Antibody Fv designs against kinesin light chain

The target was kinesin light chain from Triparma laevis, possibly a single domain of it.

Target sequence: MMNIAIVYQIMKDFGEAEELYERALEGKEGQLGKDHESTIRCARNIKLCLEASGNDERLAQLLAAYPKLKTN

Starting heavy and light chains, each numbered sequentially: VH: EVQLVQSGAEVKKPGSSVKVSCKASGGTFRSYDISWVRQAPGQGLEWMGGYNNYRGTPNYAQKFQGRVTITADESTSTAYMELSSLRSEDTAVYYCAREELLLNPGGRFFIPVMDYWGQGTLVTVSS VL: DIQMTQSPSSLSASVGDRVTITCRASQSIFYELNWYQQKPGKAPKLLIYDASSLQSGVPSRFSGSGSGTDFTLTISSLQPEDFATYYCQQSFDYPFTFGQGTKLEIK

The two are predicted to dock like this:
Amino acid sequence: MMNIAIVYQIMKDFGEAEELYERALEGKEGQLGKDHESTIRCARNIKLCLEASGNDERLAQLLAAYPKLKTN
Amino acid sequence: EVQLVQSGAEVKKPGSSVKVSCKASGGTFRSYDISWVRQAPGQGLEWMGGYNNYRGTPNYAQKFQGRVTITADESTSTAYMELSSLRSEDTAVYYCAREELLLNPGGRFFIPVMDYWGQGTLVTVSS
Amino acid sequence: DIQMTQSPSSLSASVGDRVTITCRASQSIFYELNWYQQKPGKAPKLLIYDASSLQSGVPSRFSGSGSGTDFTLTISSLQPEDFATYYCQQSFDYPFTFGQGTKLEIK
Repeated sequence: MMNIAIVYQIMKDFGEAEELYERALEGKEGQLGKDHESTIRCARNIKLCLEASGNDERLAQLLAAYPKLKTN
Repeated sequence: EVQLVQSGAEVKKPGSSVKVSCKASGGTFRSYDISWVRQAPGQGLEWMGGYNNYRGTPNYAQKFQGRVTITADESTSTAYMELSSLRSEDTAVYYCAREELLLNPGGRFFIPVMDYWGQGTLVTVSS
Repeated sequence: DIQMTQSPSSLSASVGDRVTITCRASQSIFYELNWYQQKPGKAPKLLIYDASSLQSGVPSRFSGSGSGTDFTLTISSLQPEDFATYYCQQSFDYPFTFGQGTKLEIK
């Protein structure tokens, strides 16, 4: 799921990439928790995807949930 | 492979504007971003802003907000940076650079880098 | 903005020496630290990305390490062509920011 999202992001198919990343993030949150390195790394890829696509509303929601991904 | 060629040196008076061009060849212009970085004589590097070629939108460092305008023309594969209200402390070499996402060795995380740079454009602001 | 602080600001060393340059971020940037080399009159050149990954074509005497806030660039055996200024740069969040640079001079 995450590997497929990475391919979509490379192809600039940001909508598909975001959808798959969000599903992967939900799975990692359930299995590992929000503070686990693998979960945070997934959220970081989503951040880059949302910045590239300009989805500012989702970006703000993501950063509220993952404050470690932003400048203090 | 990717080459960035910038416009020539400029001498400007305080209060005026300068527009530096950056023509890209190689690769697909729409597939990567262009960053603008300046360096005053004997000083370090300072990121000014960038341009997302996919969206067609700029992103500016707060220090330059209101004075810098970054644009691009996809048909000519050329990015532009315009700095207005010039002051003597704006004397610097201005670089464009390709901003690209690289994957880490595990292939799972994207890392922004500036991997190809233009030759630089000296802008001198003097009375 | 995330402030990047390099140490030392300048340094003199001999060919064959092991050289270490440090970089500290004002907050955790995970591994999102790049290193650039700049020779006089030239544009910067990417050496290392993601703290420790060598860019293609960069000699193996260059290495990077660190995570969080503390990062190190090491040249294991200094060569004459390594005379340059070195910059760290965080790619964690916009605006991208650079350290002030470390000028490496050969004795």

All structures and binding effects here were computed, and would need experiments to confirm them.

The first step applied heavy p.Phe109Arg, light p.Phe92Tyr and light p.Tyr94Asp to the starting design, and predicted binding went down sharply. Heavy Phe109 had rested against target Met2 and Arg41. Light Phe92 had lain against target Leu69 and Lys70, while light Tyr94 only grazed target Glu51 and Thr71. Both new charges could have met like charges, but the variant had no reliable pose to test that idea. The starting design remained the parent, meaning the best design so far.

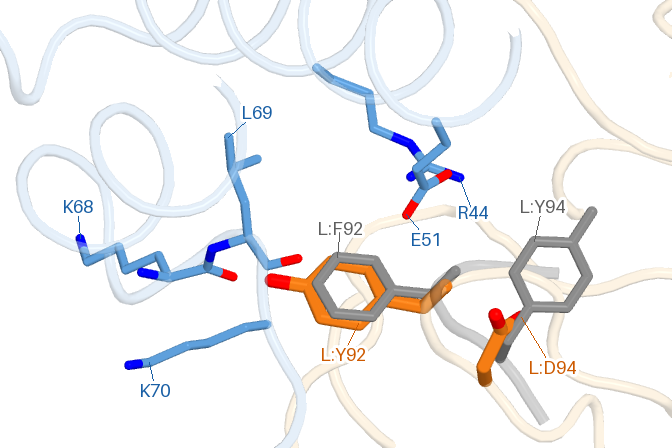
Light p.Phe92Tyr and p.Tyr94Asp laid onto the parent's pose near target Arg44, Glu51 and Leu69, with old side chains gray, new ones orange and the target blue. These views use one predicted model apiece and draw its polar contacts as dashes; the text counts only contacts that most of the models share.

Given heavy p.Leu101His and light p.Glu32Trp, modelled binding dropped steeply, and the parent stayed. Heavy Leu101 had merely brushed target Gln9, whereas light Glu32, in CDR-L1, had formed a salt bridge with target Arg44. Replacing that acid with a bulky neutral ring was the likelier cause, although the swaps were not separated and the new pose was uncertain.

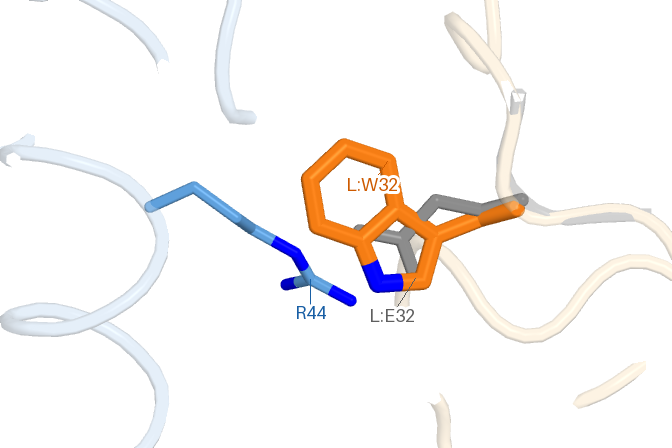
Light p.Glu32Trp laid onto the parent's pose beside target Arg44.

Per the model, binding after heavy p.Asn104Asp, light p.Ile29Val and light p.Glu32Asp moved upward, and this variant became the parent. Light Asp32 kept the salt bridge to target Arg44 with a shorter side chain. Neither heavy 104 nor light 29 touched the target steadily, before or after. The contacts therefore did not explain the gain, and no single swap could be credited.

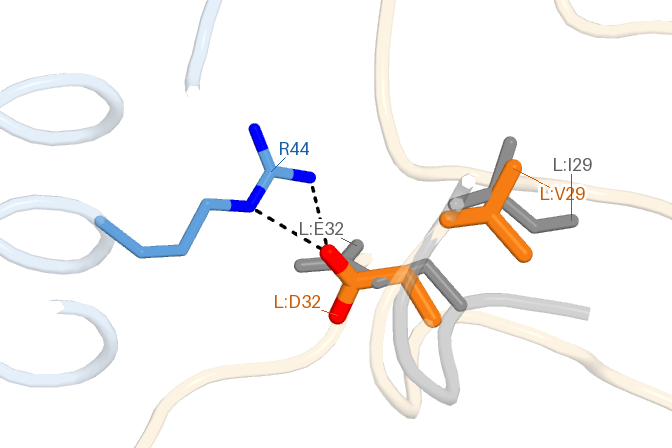
Light p.Glu32Asp and p.Ile29Val with target Arg44.

Engineered into the new parent, heavy p.Arg55His greatly loosened predicted binding and was discarded. This CDR-H2 arginine had stretched along target Ala52, Ser53 and Gly54 and hydrogen bonded to the backbone of target Glu51, near a helix end. The histidine variant could not be placed with confidence. Arginine's reach and its ability to donate hydrogen bonds to backbone carbonyls probably mattered here.

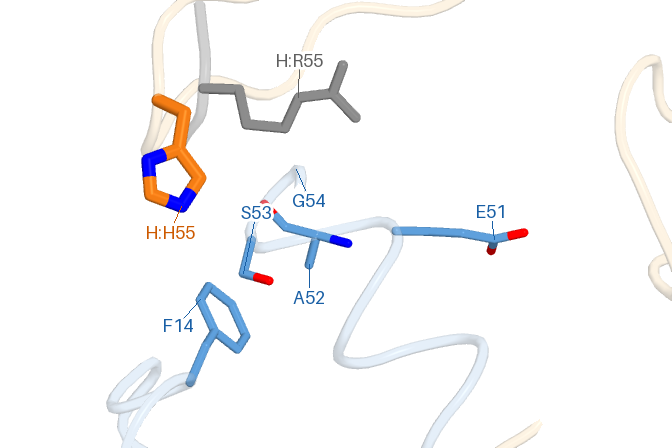
Heavy p.Arg55His near target Phe14 and Glu51 to Gly54.

Bearing heavy p.Arg55Leu and light p.Asp32Leu, the binder was predicted to bind much less strongly, so neither swap was kept. Leucine side chains could supply neither the heavy-chain hydrogen bond to target Glu51 nor the light-chain salt bridge to target Arg44. No dependable pose emerged, and either loss might have been enough.

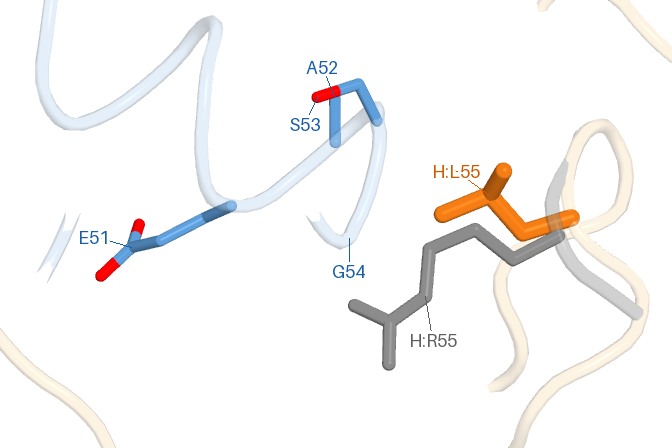
Heavy p.Arg55Leu laid onto the parent's pose beside target Glu51 to Gly54.

When heavy p.Tyr54Met and heavy p.Pro112Phe were applied, computed binding went far down and the parent stood. Heavy Tyr54 had leaned on target Lys12 and Phe14, and heavy Pro112 on target Leu48. The variant's placement was unresolved. Losing a flat aromatic face, or exchanging a compact, loop-stiffening proline for a large ring in CDR-H3, could each have contributed.

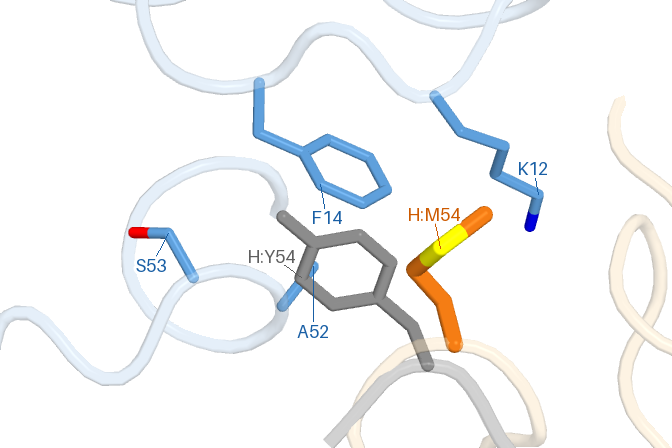
Heavy p.Tyr54Met near target Lys12, Phe14, Ala52 and Ser53.

Predicted binding, given light p.Asp93Tyr, dropped, and the swap was set aside. This CDR-L3 aspartate had paired with target Lys47 and hydrogen bonded to target Thr71, despite sitting near the like charge of target Glu51. Tyrosine lay against target Lys68 instead, and light Gln27 lost its hold on target Lys70 to Asn72. New light-chain contacts with target Glu37 and Arg41 apparently did not compensate for releasing this tail.

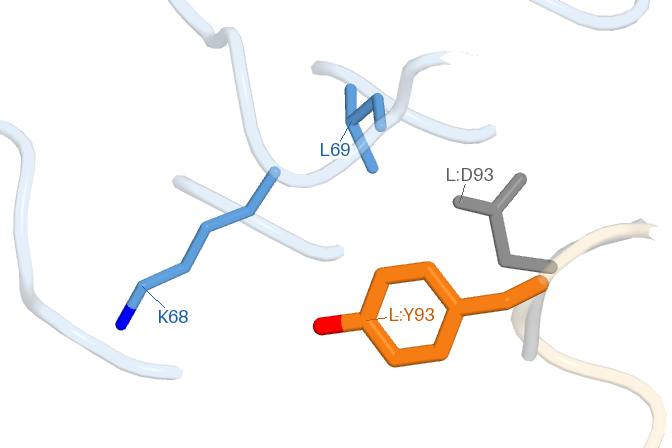
Light p.Asp93Tyr with target Lys68 and Leu69, the parent laid onto the new pose.

After heavy p.Phe110Val, light p.Phe30Ile and light p.Tyr31Leu, the model moved binding downward, leaving the parent in place. Heavy Phe110 had covered target Ile6, Gln9 and Ile10, of which valine reached only Ile6. Light Leu31 stayed against target Arg41 but lacked the tyrosine's hydrogen bond to target Glu37. Light Ile30 kept target Ile40 and added neighboring contacts, so the other swaps seemed likelier causes, though none was isolated.

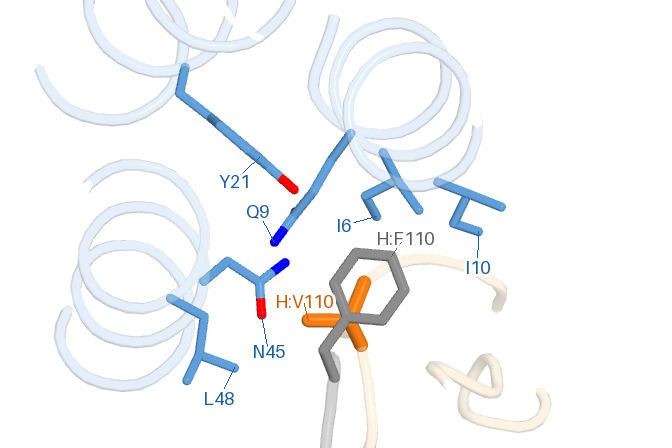
Heavy p.Phe110Val among target Ile6, Gln9, Ile10, Tyr21, Asn45 and Leu48.

Introduced together, heavy p.Arg108Ser and light p.Phe30Tyr tightened predicted binding, and both were carried forward. Heavy Arg108, in CDR-H3, had sat near the like charge of target Lys28. Serine removed that pairing while keeping the backbone hydrogen bond to target Asn45. Light Tyr30 met target Ile40 just as phenylalanine had. Relief of repulsion was a plausible explanation, but the serine was not tested alone.

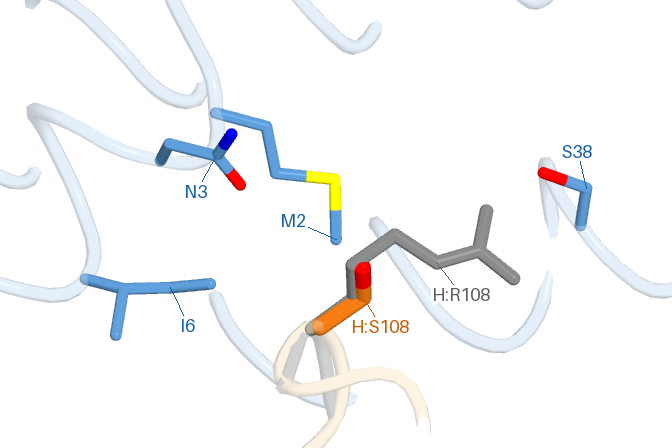
Heavy p.Arg108Ser near target Met2, Asn3, Ile6 and Ser38.

With heavy p.Leu103Ile and heavy p.Phe110His, the binder was expected to bind far less strongly, and both were rejected. Heavy Ile103 retained the leucine's contact with target Ile6. Heavy His110 also touched Ile6, but gave up target Gln9 and Ile10 for Tyr21 and Asn45, hydrogen bonding to the tyrosine. A polar ring may have been a poor trade for hydrophobic coverage, although the branched isoleucine could have contributed too.

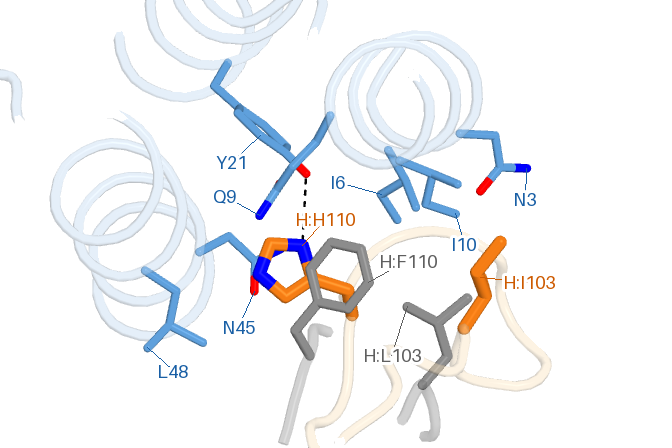
Heavy p.Phe110His and p.Leu103Ile near target Ile6, Gln9, Ile10, Tyr21 and Asn45.

Applying heavy p.Gly107Ser, light p.Phe92Tyr and light p.Asp93Thr sent predicted binding steeply down, and the parent was retained. Heavy Gly107 had only skimmed target Asn3 and Ile6. Light Phe92 had rested on target Leu69, and light Asp93 had supplied a charge for target Lys47 that threonine lacked. As in the first step, a variant containing light Tyr92 had no trustworthy pose, but other swaps again obscured its role.

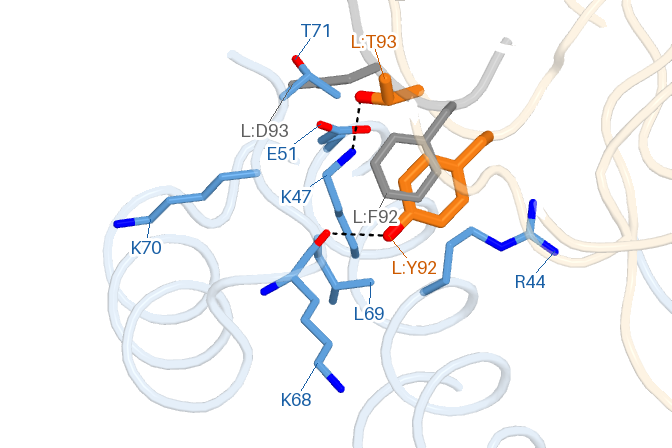
Light p.Phe92Tyr and p.Asp93Thr near target Arg44, Lys47, Leu69 and Thr71.

Given heavy p.Gly107Met and light p.Gln27Glu, computed binding fell, and this step was dropped. Methionine made no more of target Asn3 and Ile6 than glycine had. Light Gln27 had touched target Thr71 and hydrogen bonded to the backbone of target Asn72, whereas glutamate held no steady contact. The amide's ability to donate a hydrogen bond, which a carboxylate lacks, may have mattered.

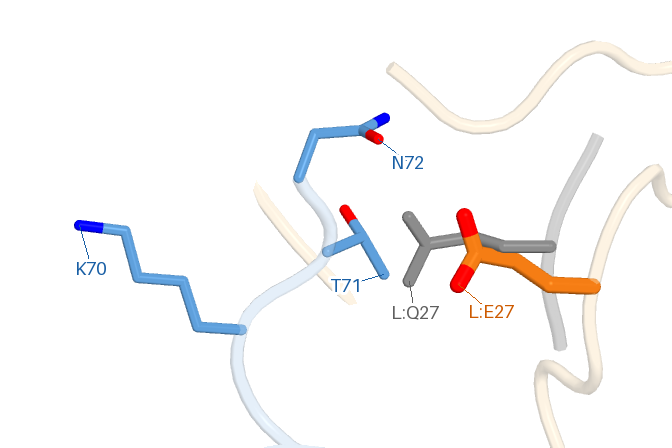
Light p.Gln27Glu beside target Lys70, Thr71 and Asn72.

Per the model, binding after light p.Tyr30Ser moved far downward, so the parent was unchanged. Tyrosine had lain against target Ile40, and the serine variant found no convincing pose. Since this swap came alone, it suggested that the position needed enough nonpolar surface to cover the isoleucine.

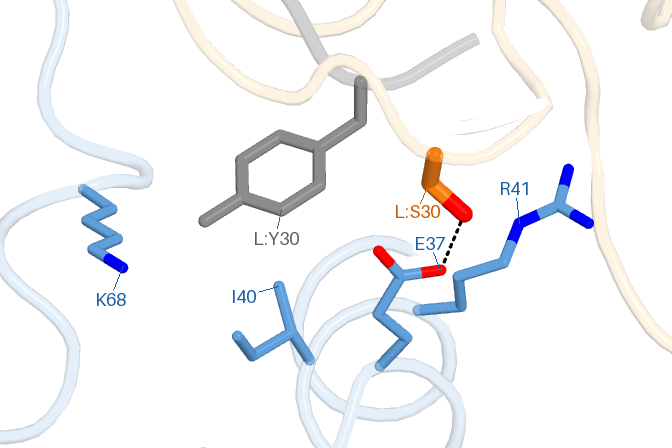
Light p.Tyr30Ser near target Glu37, Ile40, Arg41 and Lys68.

Built into the parent, heavy p.Tyr54His and heavy p.Gly107Tyr loosened modelled binding and were not kept. Heavy His54 still met target Phe14 but no longer reached target Lys12. Heavy Tyr107, for all its size, only brushed target Asn3 and Ile6. The smaller ring at 54 or lost glycine flexibility at 107 could have accounted for the decline.

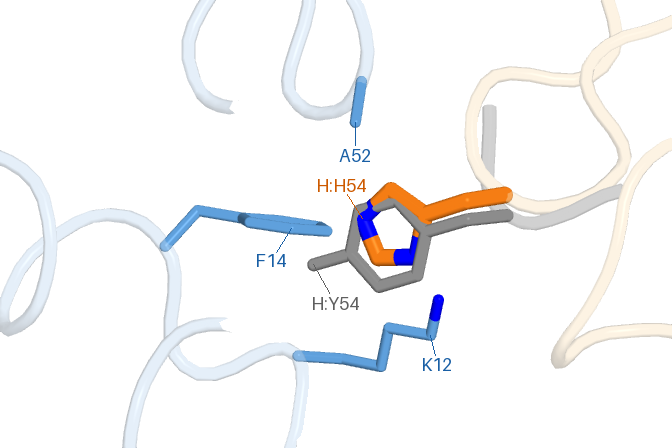
Heavy p.Tyr54His with target Lys12, Phe14 and Ala52.

Bearing light p.Tyr30Leu, the binder was predicted to bind more strongly, and it became the parent. Leucine kept the contact with target Ile40, while light Gln27 gained packing against target Asn72 and light Phe92 against target Lys70. Together with the serine result, this implied that the site wanted a hydrophobic side chain but did not need a ring. The more compact leucine may have let neighboring residues settle closer.

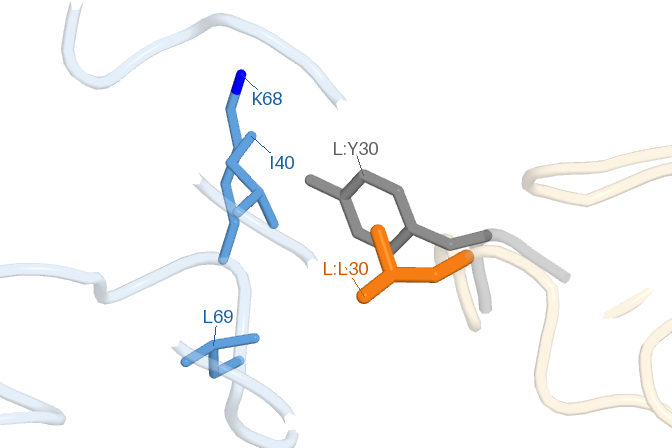
Light p.Tyr30Leu near target Ile40, Lys68 and Leu69.

When heavy p.Glu100Ser was applied, predicted binding went down sharply and the swap was abandoned. Neither side chain contacted the target steadily, so direct contacts offered no explanation. Elsewhere, heavy Phe110 traded target Ile10 for Tyr21, light Phe92 lost its backbone hydrogen bond to target Arg44, and heavy Asp33 gained a salt bridge to target Lys12. The glutamate may have helped to hold CDR-H3 in shape.

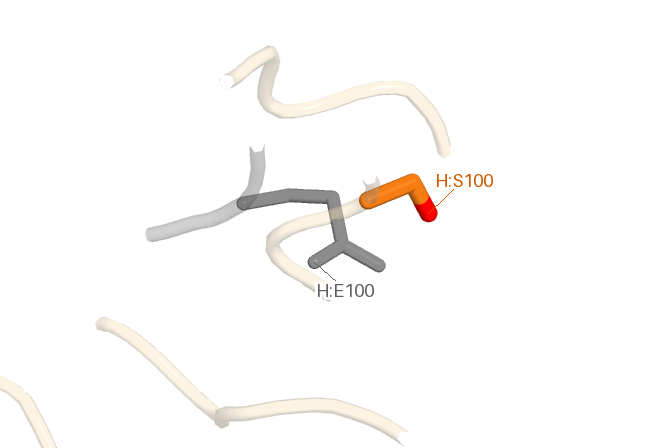
Heavy p.Glu100Ser, with no target residue close enough to be drawn.

Modelled binding, given heavy p.Phe109Leu, heavy p.Phe110Leu and light p.Asp32Phe, dropped a long way, and the parent stayed. Heavy Leu109 left target Met2 and lay against target Arg41 and Arg44, while heavy Leu110 preserved the contacts with target Ile6, Gln9 and Ile10. Light Phe32 touched target Arg44 without a salt bridge, and light Leu30 slipped off target Ile40. Losing the acid again looked costly, though it was never removed alone.

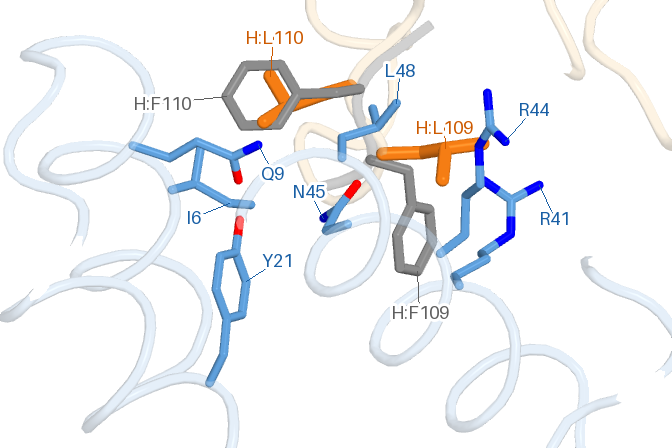
Heavy p.Phe110Leu and p.Phe109Leu near target Ile6, Gln9, Arg41, Arg44 and Asn45.

After heavy p.Ser31Arg and heavy p.Phe109Arg, computed binding moved neither clearly up nor down, and the parent was kept. Heavy Arg31 retained the backbone hydrogen bond to target Lys12. Heavy Arg109 lost the ring's packing against target Met2 and Arg41 and sat near the latter's positive charge. New salt bridges, from heavy Asp33 to target Lys12 and heavy Arg55 to target Asp56, may have offset this and other lost contacts. Heavy Arg109 alone thus seemed unlikely to explain the first step's decline.

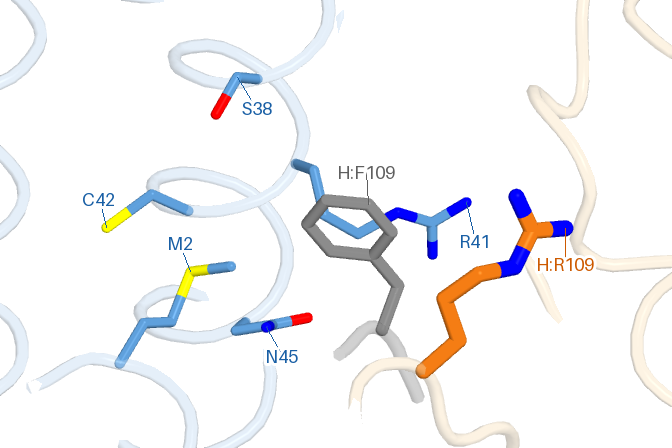
Heavy p.Phe109Arg near target Met2, Ser38, Arg41, Cys42 and Asn45.

The best design overall carried heavy p.Asn104Asp and p.Arg108Ser with light p.Ile29Val, p.Phe30Leu and p.Glu32Asp. It was predicted to bind far better than the start, with a confidently modelled interface.

Final sequences: VH: EVQLVQSGAEVKKPGSSVKVSCKASGGTFRSYDISWVRQAPGQGLEWMGGYNNYRGTPNYAQKFQGRVTITADESTSTAYMELSSLRSEDTAVYYCAREELLLDPGGSFFIPVMDYWGQGTLVTVSS VL: DIQMTQSPSSLSASVGDRVTITCRASQSVLYDLNWYQQKPGKAPKLLIYDASSLQSGVPSRFSGSGSGTDFTLTISSLQPEDFATYYCQQSFDYPFTFGQGTKLEIK

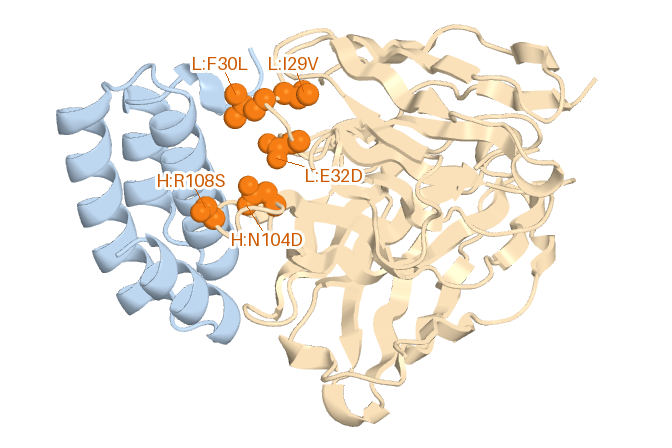
The whole final complex, with the target pale blue, the binder pale orange and side chains that differ from the start as orange spheres.

The predictions favored acids facing the target's basic helix: light Asp32 at target Arg44 and light Asp93 at target Lys47, with light Asp50 also pairing with target Arg41 in the final model. They favored hydrophobic cover from light Leu30 on target Ile40, light Phe92 on target Leu69, and heavy Leu103 and Phe110 around target Ile6. At the edges, the preferred design kept heavy Tyr54 against target Lys12 and Phe14, heavy Arg55 along target Glu51 to Gly54, light Tyr31 at target Glu37 and light Gln27 on the target's tail. Small, neutral heavy Ser108 sufficed for the backbone bond to target Asn45, and heavy 109 appeared more tolerant.

The single swaps argued for avoiding serine at light 30, tyrosine at light 93 and histidine at heavy 55, and for keeping heavy Glu100 despite its lack of steady target contact. With less certainty, since these changes came in combinations, the predictions also disfavored removing the acid at light 32, replacing heavy Phe110 or Tyr54, and enlarging heavy Gly107.